The target is a plasmid maintenance system antidote protein of the XRE family, from Geovibrionaceae: MFDRSKITRELSHPGEILKDIYIADTPGLTQQKLAYALGVSFRTINQICNKHRGVTPEVAVRLAKYFNTSPELWLNLQMSYDLQKAERTVDVSNIKPMAV

The starting design is an 85-residue minibinder: SRREVVRRNPEFRALVRRLEREAGFPGLLSSLPGSAPGAALARRLRRLLEYLARDDEVLRGEVRAFDWDEFERQLEAAEAAEAAQ

In silico complex, binder last:
């Protein structure tokens, strides 16, 4: 069983993967050209790459088509990032498990 | 097929399962692509795993030690077999 509490570092935001691997490794590709190719705004791509915006299912489908990945690659990275933050910040000490 | 190579190669599967457990990426194996040209697919998967393992010296070493040349050959062979169908 994966234990998120044992990982002390911040998990990678999908925008880091997009910026540092997929855009950086594609010759001639810029955030602006990617946004045009995907049919989304430059602001959307820029904010994702800077970790200010998450990857939505719609954007994941567009990225998957363009980069020949699965949509789940992007969504699983986003989920892992978001879940780590929630587990570190959400106080559940007053929630009692359902009796079974 | 290339998807079968990505998901069922024993050494690659074990490597990805390690990253799932120890670098915090559950569901990684099932999310990996399996349809790009074989050389490009191998290069992209290597870069991705290197990035995800970048902060753990042991995992980085395991990603580097994996036989990427053989994995690429397996993907290219599967690609050629798919084209012959």
């Amino acid at each position: 069983m994966f234990d998120r509490s044992k990982i002390t570092r911040e998990l990678s935001h999908p925008g880091e993967i997009l910026k540092d691997i997929y855009i950086a490794d594609t010759p001639g590709l810029t955030q602006q050209k990617l946004a045009y190719a995907l049919g989304v705004s430059f602001r959307t791509i820029n904010q994702i790459c800077n970790k200010h915006r998450g990857v939505t299912p719609e954007v994941a489908v567009r990225l998957a088509k363009y980069f020949n990945t699965s949509p789940e690659l992007w969504l699983n990275l986003q989920m892992s990032y978001d879940l780590q933050k929630a587990e570190r910040t959400v106080d559940v000490s007053n929630i009692k498990p359902m009796a079974v | 097929s290339r998807r079968e190579v990505v998901r069922r190669n024993p050494e690659f599967r074990a490597l990805v399962r390690r990253l799932e457990r120890e670098a915090g990426f559950p569901g990684l194996l099932s999310s990996l692509p399996g349809s790009a040209p074989g050389a490009a697919l191998a290069r992209r998967l290597r870069r991705l795993l290197e990035y995800l393992a970048r902060d753990d010296e042991v995992l980085r070493g395991e990603v580097r030690a994996f036989d990427w040349d053989e994995f690429e050959r397996q993907l290219e062979a599967a690609e050629a077999a798919e084209a012959a169908q």

The target's site combines hydrophobic helical residues (I17, I21, Y22, L73, L77), acidic ones (E16, D20, D25) and loop residues such as F2, R9 and N68. The binder meets it mainly with helix 3 and the loops on either side.

All structures and binding outcomes here are computed, not measured. Each step mutates the incumbent, the best binder so far.

## Step 1: L48Y

Is L48Y likely to strengthen binding? No, it is predicted to weaken it greatly. In binder helix 3, L48 rests against target I17, while the tyrosine variant has no reliable placement on the target. A larger, more polar ring may not fit this hydrophobic spot.

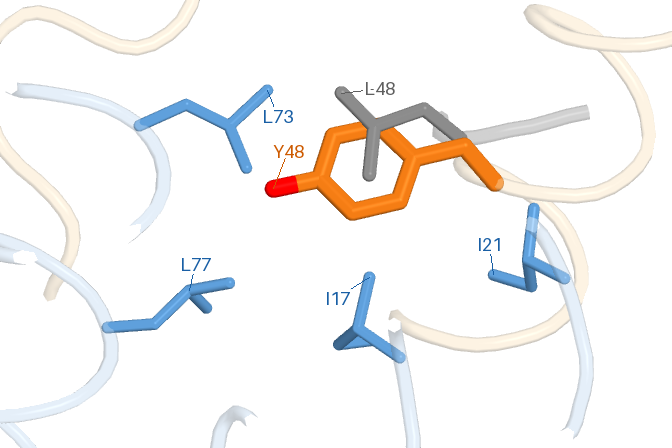
L48Y near target I17, I21, L73 and L77, with the old side chain gray, the new one orange and target residues blue. Dashes in these pictures mark polar contacts in a single prediction; the text counts only contacts that most of the models share.

## Step 2: F25L/P26W/P33H

Does F25L/P26W/P33H compromise recognition of the target? Yes, predicted recognition suffers badly. In the incumbent's loop, F25 lies against target L11 and L77, P26 meets target F2, and P33 grazes target N68 and T69. The variant yields no convincing complex. Losing two prolines could loosen the loop, but no mutation can be singled out.

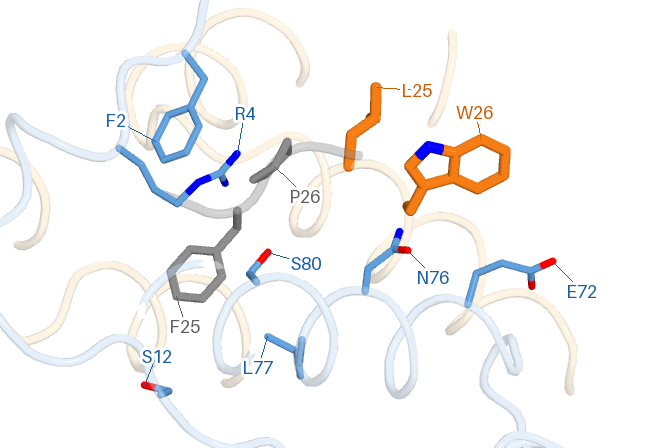
P26W and F25L overlaid on the earlier pose, with target residues including F2, N76 and L77.

## Step 3: F25L/L48S

True or false: with F25L/L48S, the binder no longer binds as well as the incumbent? True, it is predicted to bind far less well. Loop residue F25 covers target L11 and L77, and helical L48 covers target I17. With both shortened, no dependable binding mode emerges, perhaps because too much hydrophobic surface is gone.

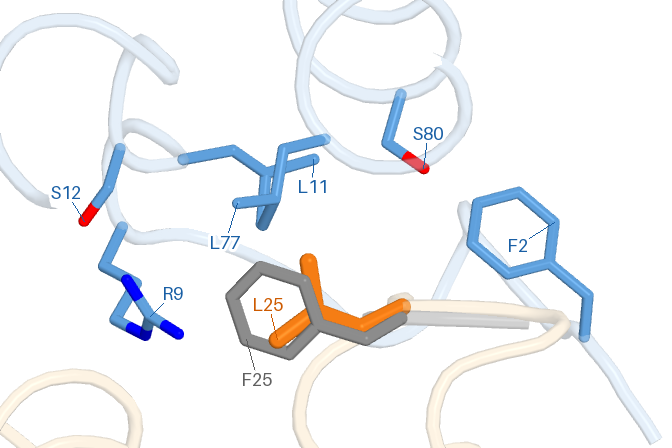
F25L with target residues including L11, L77 and S80.

## Step 4: E20K/R44K/R54Y

Is E20K/R44K/R54Y a help, a hindrance or neither? A major hindrance to predicted binding. E20 in binder helix 2 only brushes target F2, but R44 in helix 3 leans on target Y22. Loop residue R54 hydrogen-bonds to target S12 and forms a salt bridge with target E16. The variant cannot be placed reliably, and any of the three mutations could be responsible.

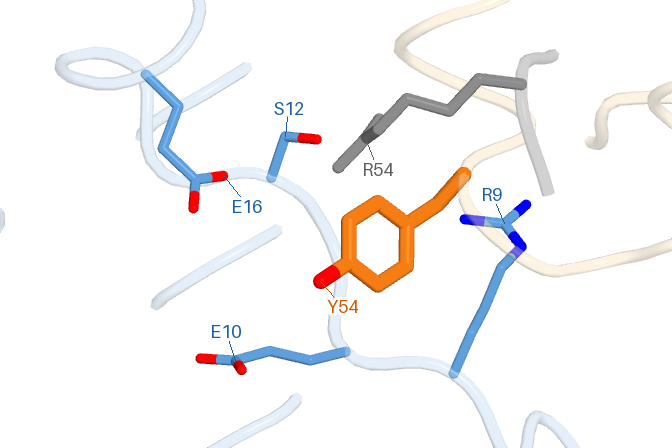
R54Y with target R9, E10, S12 and E16.

## Step 5: S31T

Can I order S31T without worrying about losing binding? Yes, binding is expected to hold steady. This loop position keeps its backbone hydrogen bond to target S70 and its packing against target E72 and L73. Threonine, larger by a methyl group, also reaches target N76, while binder G27 loses its backbone hydrogen bond to that residue. The changes may cancel, and the starting design stays the incumbent.

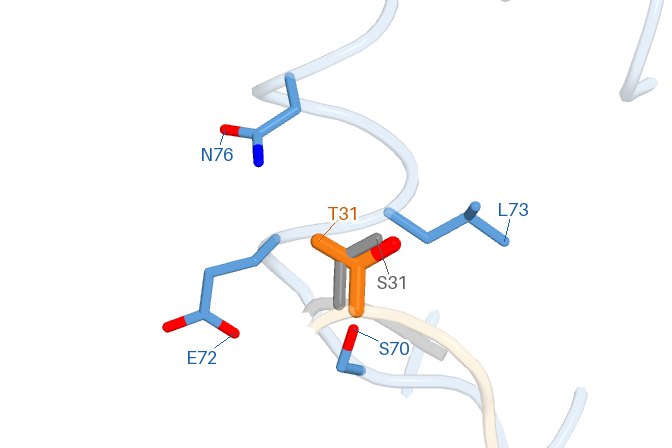
S31T with target S70, E72, L73 and N76.

## Step 6: A36I

Weaker or stronger: the binder with A36I? Stronger, the prediction says. Alanine at this loop position hardly reaches target N68, whereas isoleucine settles against it. The larger side chain probably fills space at the edge of the interface, where even a polar residue offers a packing surface. A36I is carried forward.

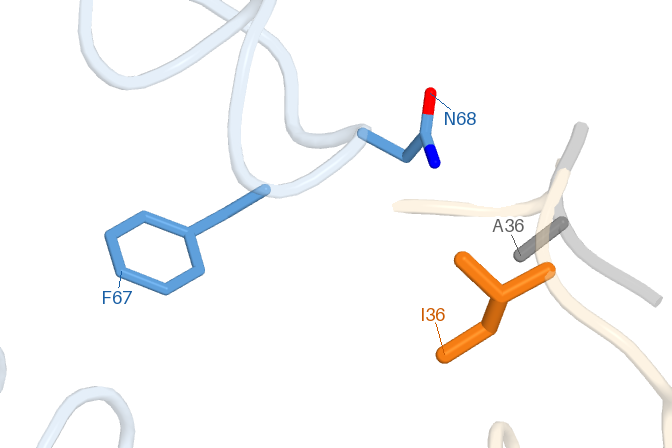
A36I with target F67 and N68.

## Step 7: F25H/S31T/R54H

Is F25H/S31T/R54H likely to strengthen binding? Yes, predicted binding improves, and all three loop mutations join the incumbent. H25 only skims target L11, L77 and S80, giving up phenylalanine's closer packing. T31 again adds target N76. H54 trades arginine's bonds to target S12 and E16 for packing against target R9, where a mostly neutral ring may suit the positive charge.

Elsewhere, binder G27, R47 and D55 lose their contacts with target N76, I21 and R9, respectively. The contacts alone do not explain the gain, which belongs to the trio as a whole.

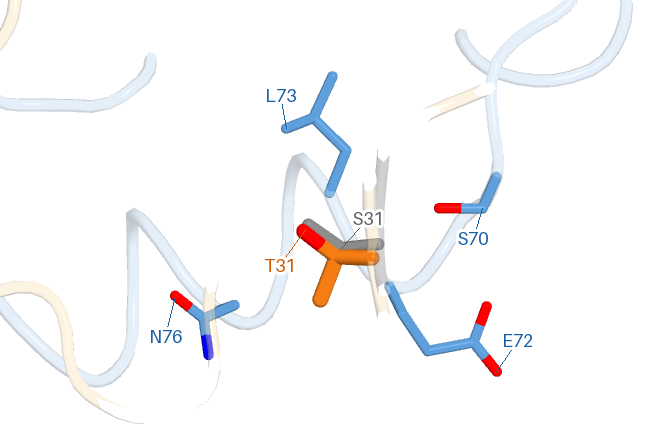
S31T beside target S70, E72, L73 and N76.

## Step 8: A23F/L28A/Y51N

Does A23F/L28A/Y51N compromise recognition? Yes, modelled recognition is severely compromised. A23 in binder helix 2 and L28 in the following loop make only glancing contacts. Y51 in helix 3, however, lies across target E16, I17, D20 and I21 and hydrogen-bonds to that aspartate. The variant finds no trustworthy fit. Losing the ring is a plausible cause, though it is not tested alone.

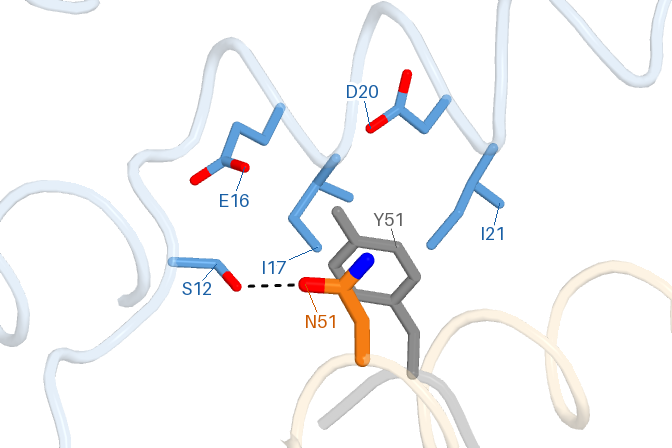
Y51N with target S12, E16, I17, D20 and I21.

## Step 9: E20F/R44Y/H54E

True or false: with E20F/R44Y/H54E, binding falls below the incumbent's? True, and by a wide computed margin. Beforehand, E20 grazes target F2, R44 meets target Y22 and H54 meets target R9. Afterwards there is no credible complex to inspect. The same three positions change in step 4, and their separate effects remain unknown.

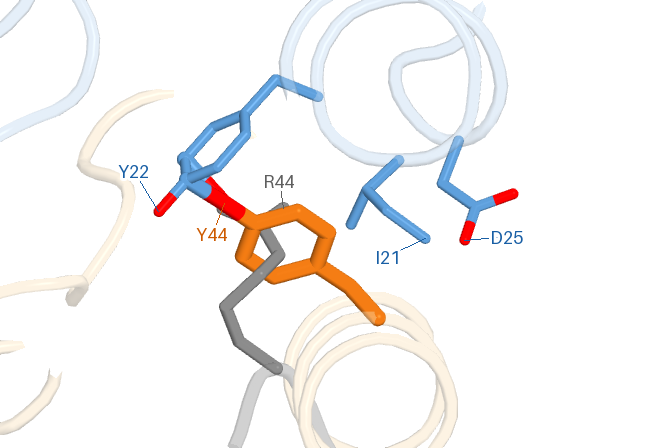
R44Y with target I21, Y22 and D25.

## Step 10: L28I/T31S/Y51R

What is the verdict on L28I/T31S/Y51R: help, hindrance or neither? A large hindrance, as modelled. R51 forms salt bridges with target E16 and D20 but lacks tyrosine's packing against target I21. In the loop, I28 has no lasting contact and S31 retains only target L73.

Binder G24 and H25 gain contacts, but P26 leaves target F2 and I36 leaves target N68. The new charge pairs apparently cannot offset the combined losses.

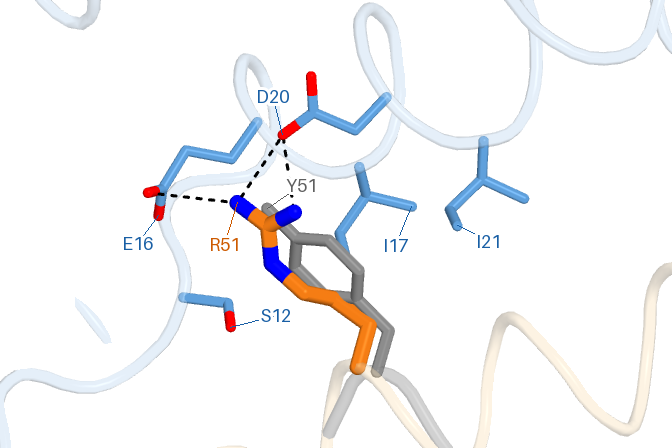
Y51R with target S12, E16, I17, D20 and I21.

## Step 11: L32K

Can I order L32K without risking binding? No, binding is expected to drop sharply. Loop residue L32 lightly touches target L73, whereas lysine brushes target N68, T69 and S70. Binder G24 and H25 gain contacts, but T31 loses target S70 and E72, and P26 loses target F2. Leucine may help shape the loop in a way that a charged side chain cannot.

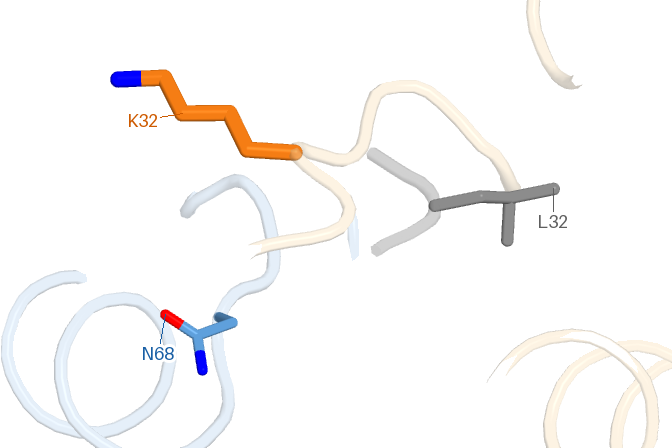
L32K with target N68, the old binder overlaid on the new pose.

## Step 12: R21Q/R47V/Y51D

Weaker or stronger: the binder with R21Q/R47V/Y51D? Weaker, by prediction. The binder sits differently, with D51 leaving tyrosine's patch to form a salt bridge with target R9 and hydrogen bonds with target S12. In helix 3, V47 lacks arginine's salt bridge to target D25 and hydrogen bond to the backbone of target D20. In helix 2, Q21 loses faint contacts with target F2 and I7. Removing positive charge and adding negative charge may suit this acidic stretch of target poorly.

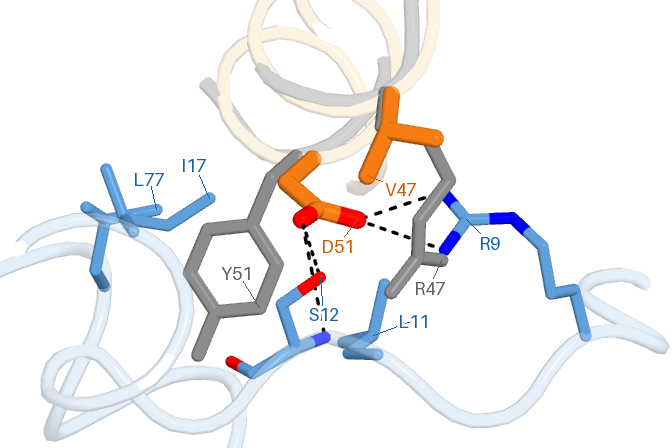
Y51D and R47V with target R9, L11, S12, I17 and L77, the old binder overlaid on the new pose.

## Step 13: H25R/S35G/Y51R

Is H25R/S35G/Y51R likely to strengthen binding? No, computed binding is much weaker. In the loop, R25 rests against target L11 and G35 makes a backbone hydrogen bond to target N68. R51 again pairs with target E16 and D20 while losing target I21. The parallel with step 10 suggests that the aromatic ring matters more than charge pairing, although neither step isolates it.

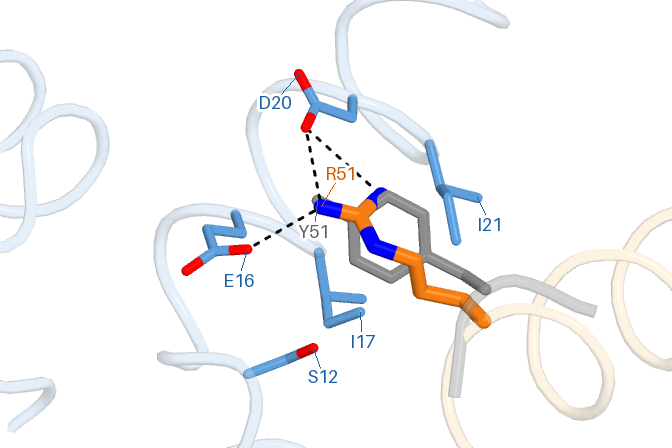
Y51R beside target S12, E16, I17, D20 and I21.

## Step 14: L32M

Does L32M compromise recognition? Yes, predicted recognition declines. Methionine loses leucine's light contact with target L73, a small change for a clear cost. It does less harm than lysine, suggesting that both hydrophobicity and leucine's branched shape support the loop.

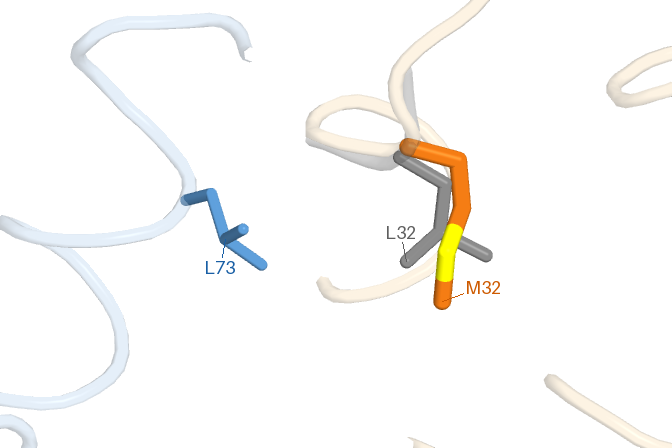
L32M with target L73.

## Step 15: R8N/G34S

True or false: with R8N/G34S, the binder no longer matches the incumbent's binding? False; it is predicted to bind better, and both mutations are kept. Neither position 8 in helix 1 nor position 34 in the loop holds a target contact, before or after, so the benefit is presumably indirect. Binder S35 gains a backbone hydrogen bond to target N68, and binder R44 and R47 now press against target I21, while L48 loses target I17.

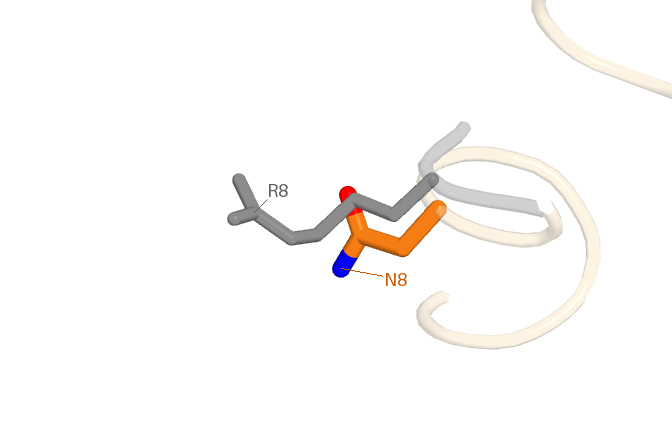
R8N, with no target residue close enough to be drawn.

## Step 16: H25F/T31S/H54R

Help, hindrance or neither: what does H25F/T31S/H54R do for binding? It is a large predicted hindrance. This reverses step 7: F25 regains target L77, S31 gives up target N76, and R54 recovers its bonds to target S12 and E16. Binder A23, G27 and L48 also recover their starting contacts. However, P26 loses target F2, and R44 and L48 both lose target I21. That packing may outweigh the restored contacts, and the incumbent stays.

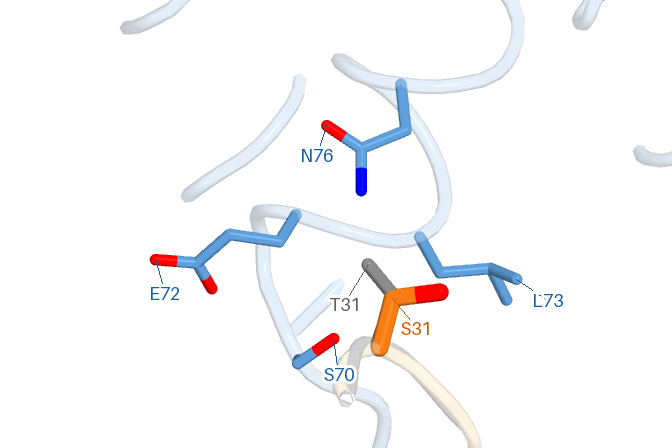
T31S with target S70, E72, L73 and N76.

## What the predictions favor

The best design comes from step 15 and carries R8N/F25H/S31T/G34S/A36I/R54H. It is predicted to bind far better than the start, with a confidently modelled interface.

Its sequence is: SRREVVRNNPEFRALVRRLEREAGHPGLLSTLPSSIPGAALARRLRRLLEYLAHDDEVLRGEVRAFDWDEFERQLEAAEAAEAAQ

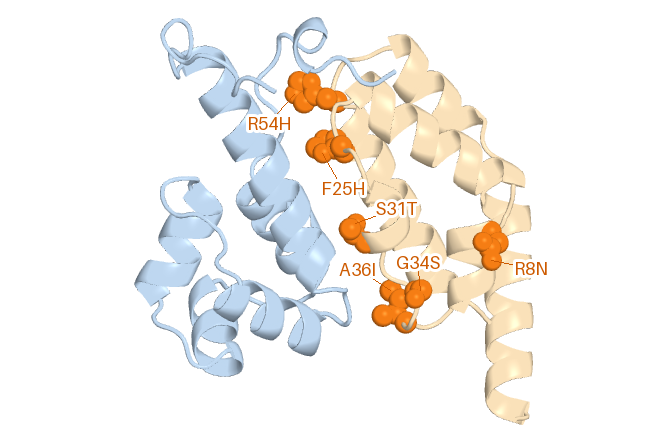
The final complex, with the target pale blue, the binder pale orange and side chains that differ from the start as orange spheres.

Along binder helix 3, the predictions favor tyrosine at 51, which covers target I17 and I21 and hydrogen-bonds to target D20. Leucine at 48 and arginines at 44 and 47 also gather around target I21, with R44 reaching target Y22 and R47 pairing with target D25. Nearby, the backbone of binder L52 and the ring of H54 engage target R9.

In the long binder loop, the favored design sets P26 against target F2 and T31 against target S70, E72, L73 and N76. A hydrogen-bonding S35 and a bulky, hydrophobic I36 share target N68. Leucine is preferred at 32 despite little direct contact, and H25, T31 and H54 are supported as a set, as are N8 and S34.

The predictions argue against tyrosine at binder position 48 and lysine or methionine at 32. They also disfavor every tested combination that replaces binder Y51, even those that add salt bridges.